# Mutating a minibinder against a VRR-NUC domain-containing protein

The target is a VRR-NUC domain-containing protein from Alphaproteobacteria.

Target sequence: MSFRVLDALPALVHRFGETVNKVPDDRNGRLGLENKKVMGFKTGGGKAIGLDVYPANLDCVRLWIEPPAPPPMAGIILLEPKKCADLRRRELSALADAKGIYIEAKSRTAFEALLEWYS

Starting binder sequence: MKTFLISDGVKESITTDVYYSIKQIEKDLRAKGLKPRVFALEYKHKGKTIYFVIIRVGKKSSAITIEEL

Predicted starting complex, target first:
Amino acid sequence: MSFRVLDALPALVHRFGETVNKVPDDRNGRLGLENKKVMGFKTGGGKAIGLDVYPANLDCVRLWIEPPAPPPMAGIILLEPKKCADLRRRELSALADAKGIYIEAKSRTAFEALLEWYS
Amino acid sequence: MKTFLISDGVKESITTDVYYSIKQIEKDLRAKGLKPRVFALEYKHKGKTIYFVIIRVGKKSSAITIEEL
Repeated sequence: MSFRVLDALPALVHRFGETVNKVPDDRNGRLGLENKKVMGFKTGGGKAIGLDVYPANLDCVRLWIEPPAPPPMAGIILLEPKKCADLRRRELSALADAKGIYIEAKSRTAFEALLEWYS
Repeated sequence: MKTFLISDGVKESITTDVYYSIKQIEKDLRAKGLKPRVFALEYKHKGKTIYFVIIRVGKKSSAITIEEL
């Protein structure tokens, strides 16, 4: 059983509501399409989260959170720091330039525990 | 003819026309008196198309995923 970005994105929207990514203002009935590598969120405490939605990473769940790194948690893997230009936007800048803790969550249970801790 | 799984995390359905399905979701929300804004992120993964569809109504957002089968 695989835990993927397709499973994680709705959970993030449910927990944190509006993504920080801009919604295109197209009222002519066209779908707004933006090619983004990160779907960003803010917690209730104002901390940034970036979900990695780069195509090569869609079969797993990887994300950036603000320091400090979480304590050891089952199913949570700390990865080598990773840069992504999409993190430079104002709302996510605490994660930019490899400042964010880059993490993989191996399961829904691990992911939800991480979010509960980080919130 | 390609088929896609539409999911909001609770309900699933199958479509052969992604654009039409998204427009129907928008239409249904407008019929309820709401003013949705809808956009999709399109990705290719292992030769299959995936859409992440974000629906915004006022300050509230929801997500729908559409995955090629």

All structures and outcomes here are computed, with each variant judged by a score of its predicted interface rather than by experiment.

## H45N+A63V

The starting binder, our first template, has no reliable modelled position on the target. Does changing its His45 in strand 3 and Ala63 in strand 5 help? Predicted affinity is about the same. The placement remains uncertain, and neither mutation is kept.

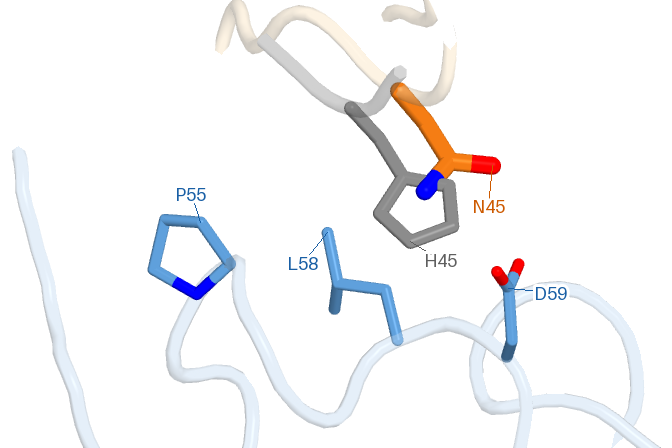
H45N with Pro55, Leu58 and Asp59, showing the old side chain in gray, the new in orange and target residues in blue. Dashes in these pictures mark polar contacts in a single prediction; the discussion ignores those that don't recur across predictions.

## K23R

What about arginine for Lys23 in helix 1, which has no dependable contacts? The score hardly moves, so the template stays. Arg23 lies against target Gly29 and Leu31, to no evident benefit.

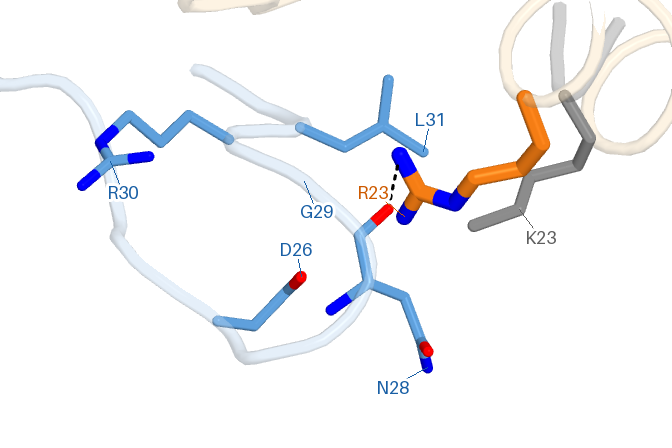
K23R with target Gly29, Arg30 and Leu31.

## Y43H

Tyr43 in strand 3 also has no assignable partners. Does the smaller histidine ring make a difference? It is predicted to be tolerated, but the binder still finds no definite position, and tyrosine stays.

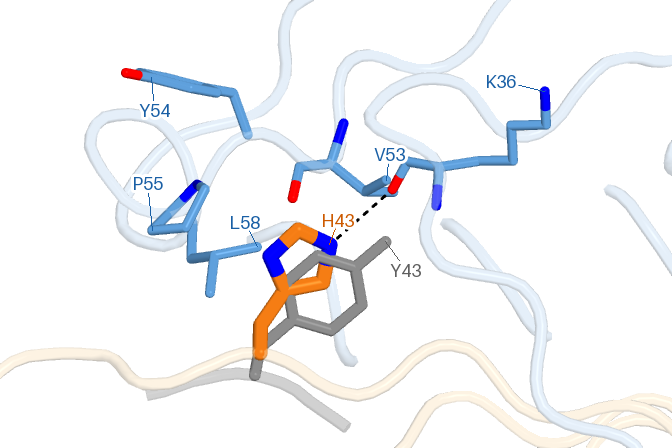
Y43H with target Lys36, Val53, Pro55 and Leu58.

## L41N

What if Leu41 in strand 3, likewise without settled contacts, becomes polar asparagine? Predicted affinity increases greatly, and this variant becomes the template. Asn41 rests against target Gly32 and Leu33 and hydrogen bonds to the Leu33 backbone. Leucine's side chain cannot make that bond, which probably helps fix the strand in place.

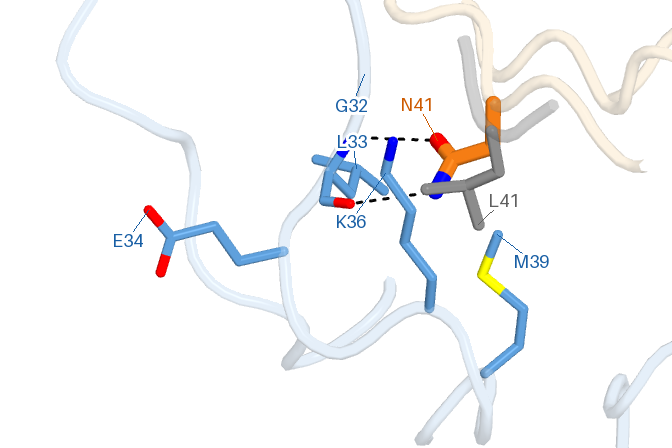
L41N with target Gly32, Leu33 and Met39.

## K23R with Asn41 in place

In this template, Lys23 makes no consistent contact with the target. How does arginine fare now? It is predicted to bind worse and is dropped. Arg23 finds no steady partner either, and binder Phe39 loses target Gly32, an indirect effect the contacts do not explain.

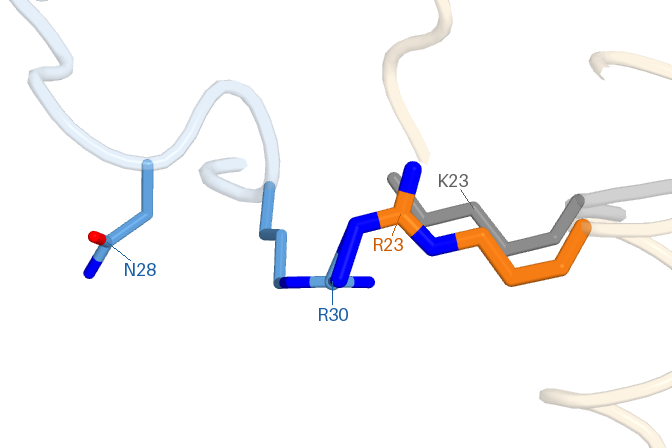
K23R with target Asn28 and Arg30.

## P36V+N41L

Binder Pro36 sits in a loop without lasting target contacts, while Asn41 bonds to target Leu33. What do valine and leucine do in their places? The result is a large predicted loss. Val36 stays unengaged, and Leu41 meets target Glu34 and Met39. Losing the backbone bond is the likely cause, though P36V may contribute.

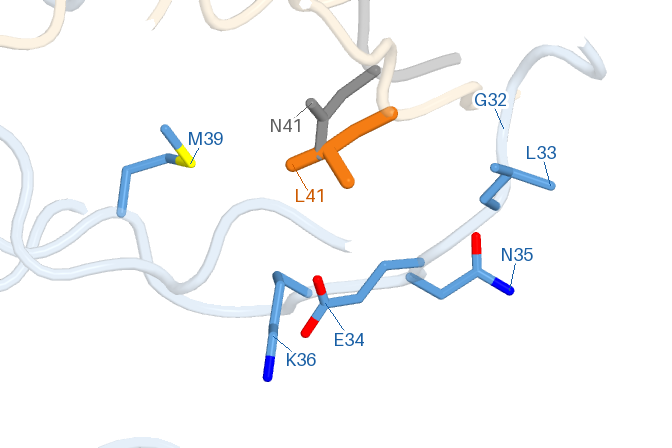
N41L with target Leu33, Glu34 and Met39.

## H45N+I54R

Binder His45 touches target Leu58 and hydrogen bonds to Asp59 and the Pro55 backbone. Ile54, in binder strand 4, touches target Leu33. Can asparagine and arginine replace them? This variant is far inferior by the score and can no longer be placed reliably. Lost histidine bonds or a charge on a hydrophobic surface could each be responsible.

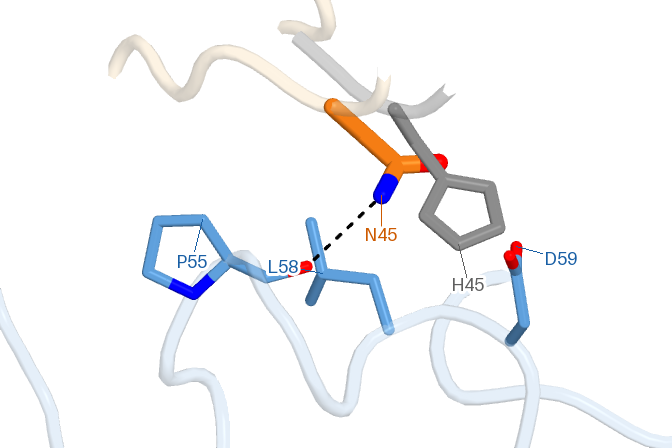
H45N with target Pro55, Leu58 and Asp59.

## N41M

Can flexible methionine stand in for Asn41 against target Gly32 and Leu33? Predicted affinity decreases. Met41 reaches target Lys36 and Met39 instead, and binder Tyr19 and Ile22 pick up target Leu31. This packing apparently cannot make up for the missing backbone bond.

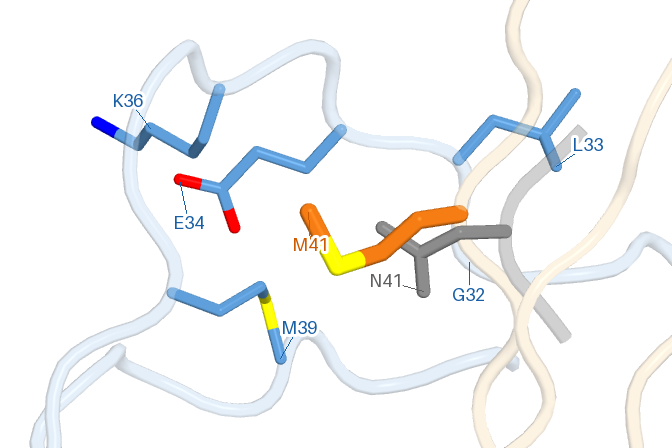
N41M with target Leu33, Lys36 and Met39.

## F39I

Phe39 in strand 3 covers target Val23, Gly32 and Leu33. How does the smaller isoleucine compare? It is predicted to bind worse. Ile39 keeps only Val23, and binder Asn41 loses its bond to target Leu33, suggesting that the ring supports that nearby interaction.

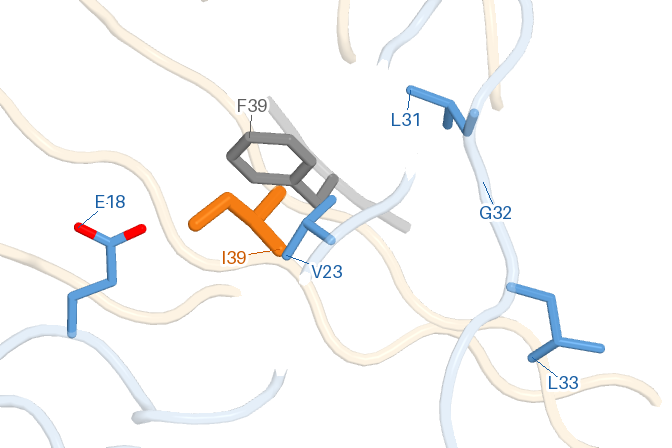
F39I with target Val23, Gly32 and Leu33.

## F39S

What happens when serine replaces Phe39 on that same patch? The mutation is predicted to be very damaging. Again only target Val23 stays in reach, and the bond from binder Asn41 disappears. Serine offers much less hydrophobic surface than isoleucine, which may explain the steeper drop.

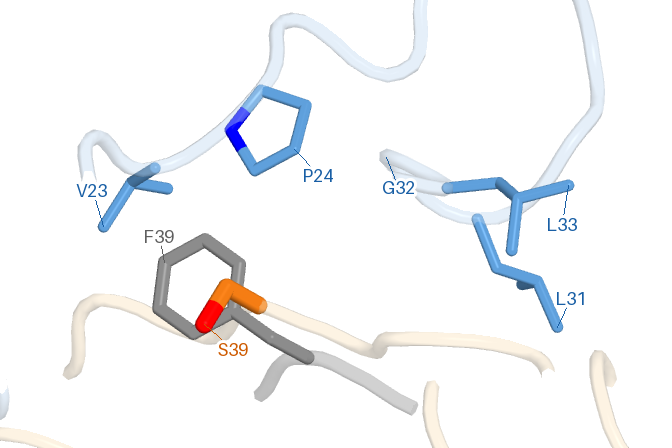
F39S with target Val23, Pro24, Gly32 and Leu33.

## E67A

Glu67 in strand 5 forms a salt bridge with target Arg4 and leans on Leu6. What does trimming it to alanine do? Predicted affinity decreases. Ala67 only grazes Leu6 and cannot pair with Arg4, so the charge and reach of glutamate both seem useful.

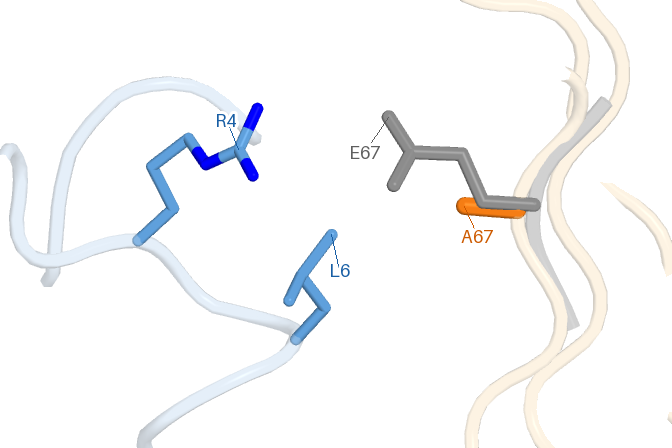
E67A with target Arg4 and Leu6.

## F52Y

Phe52 in strand 4 sits among target Val5, Leu6, Leu9, Val53 and Leu58. How does an added hydroxyl fare? It brings a large predicted loss and leaves the binder's placement uncertain. This hydrophobic patch probably offers the hydroxyl neither room nor a hydrogen bond partner.

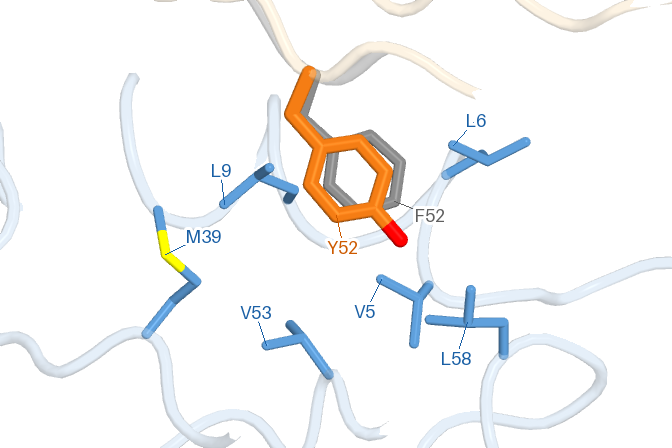
F52Y with target Val5, Leu6, Leu9, Val53 and Leu58.

## N41K

Lysine can also donate hydrogen bonds, so can it take over from Asn41 at the target's Leu33 backbone? The variant is inferior by the score. Lys41 touches Leu33 without bonding, perhaps because it is too long. Binder Ala40 gains a backbone bond to that residue, but binder Tyr43 loses its bond to target Lys36.

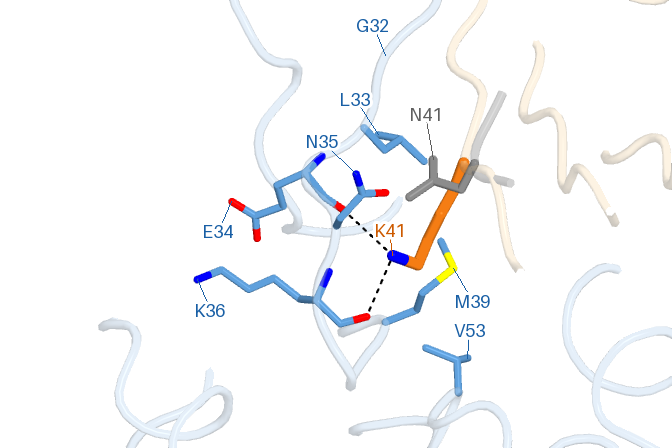
N41K with target Gly32, Leu33 and Lys36.

## I54Q

What if Ile54, which rests on target Leu33, becomes glutamine? The design is predicted to bind worse. Gln54 touches target Val13 and hydrogen bonds to Thr19, but the binder shifts and its Asn41 loses the backbone bond. The new polar contacts seem to cost more than they add.

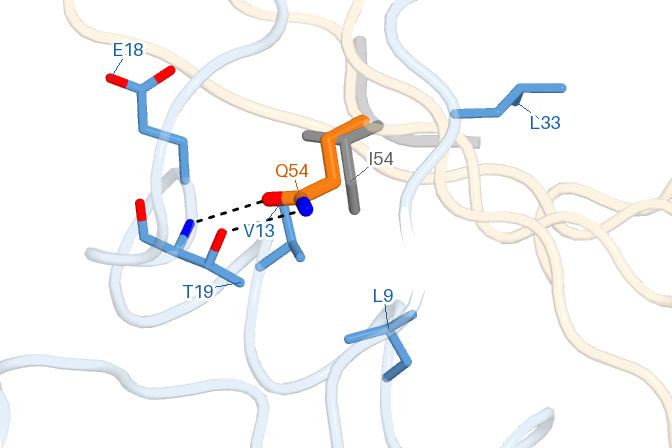
I54Q with target Val13, Thr19 and Leu33.

## A40I+F52L

The template still carries only L41N. Its Ala40, in strand 3, brushes target Leu31 and Gly32, while its Phe52 fills the patch around target Leu6, Leu9 and Val53. What comes of enlarging the first and shrinking the second? The pair gives a large predicted gain and becomes the template.

Ile40 only skims target Arg30, Leu31 and Gly32. Leu52 keeps target Leu6, Leu9 and Val53, gives up Val5 and Leu58, and adds Met39, while binder Tyr43 now reaches target Leu58. Leucine may let the sheet settle more snugly, although binder Arg37 ends up near the like-charged target Arg27. Neither mutation is tested alone, so the credit cannot be assigned.

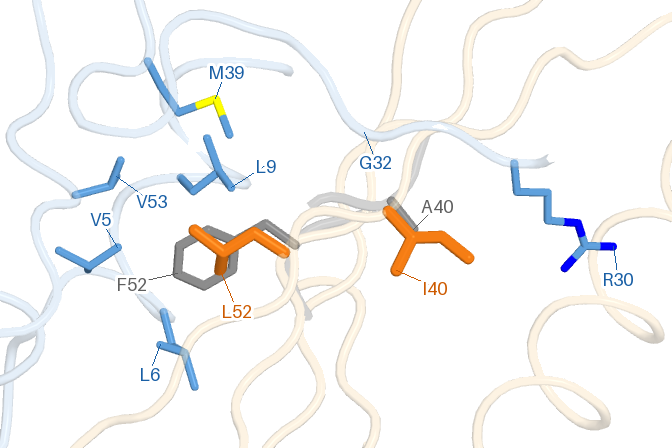
A40I+F52L with target Leu6, Leu9, Arg30, Gly32, Met39 and Val53.

## H45I

His45 hydrogen bonds to target Asp59 and the Pro55 backbone, and touches Leu58. Would hydrophobic isoleucine suit this loop? Predicted affinity decreases sharply, so histidine stays. Ile45 makes only glancing contact with Pro55, suggesting that the site needs a side chain able to hydrogen bond.

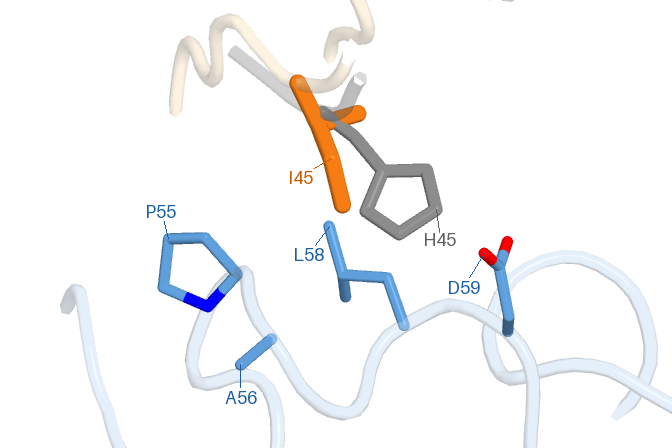
H45I with target Pro55, Leu58 and Asp59.

## R56K

Arg56 in strand 4 forms a salt bridge with target Glu18. Does lysine, with the same charge, behave differently? It is predicted to be advantageous and is kept. Lys56 trades the salt bridge for hydrogen bonds to target Thr19 and contact with Val23. Binder Ile54 also reaches Thr19, and binder Ser61 pairs backbone to backbone with target Gly17. The slimmer side chain plausibly lets this part of the sheet approach the target loop.

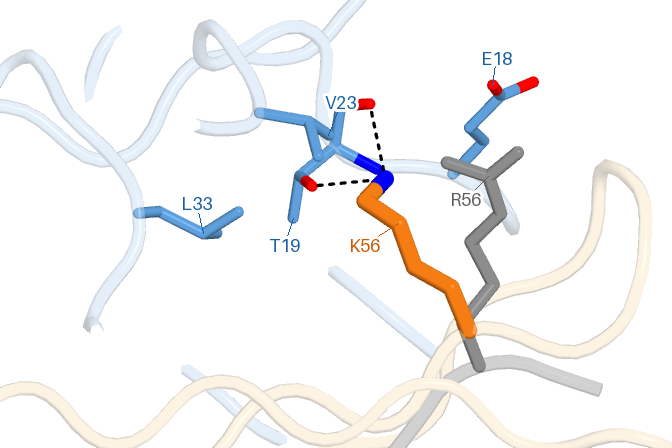
R56K with target Glu18, Thr19 and Val23.

## What this target wants from a binder

The best design carries A40I+L41N+F52L+R56K. It is predicted to bind far better than the start, with a confidently modelled interface.

Final binder sequence: MKTFLISDGVKESITTDVYYSIKQIEKDLRAKGLKPRVFINEYKHKGKTIYLVIIKVGKKSSAITIEEL

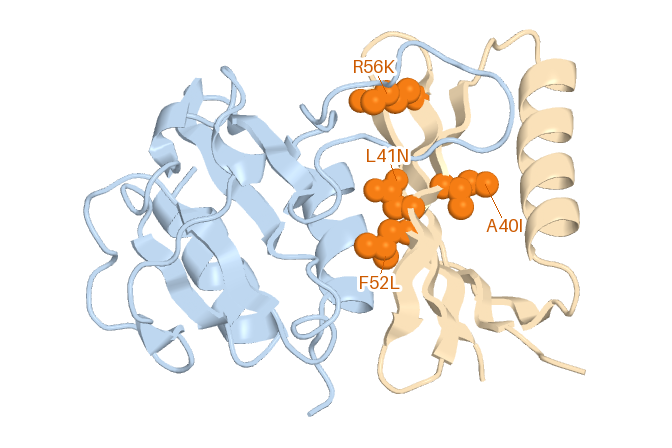
The final complex, with the target pale blue, the binder pale orange and side chains that differ from the start as orange spheres.

The predictions favor a binder sheet, strands 3 to 5, that combines hydrophobic packing with well-placed polar anchors. The clearest anchors are Asn41 at the target's Leu33 backbone, His45 at target Pro55 and Asp59, and Glu67 opposite target Arg4. At position 56, near target Thr19, lysine is preferred to arginine.

For packing, they favor a large ring at binder position 39, isoleucine at 54 and a nonpolar side chain at 52, where leucine paired with Ile40 does best. Binder Tyr43, Lys46, Ile50, Ser61, Ala63 and Thr65 complete the modelled interface, though their preferences in this arrangement are untested.

The predictions argue against adding a hydroxyl at 52, shrinking Phe39, putting polar groups at 54 or making the anchors hydrophobic. New contacts alone are a poor guide: several variants gain some while losing the bond from binder Asn41 to target Leu33, and all of those are predicted to bind worse.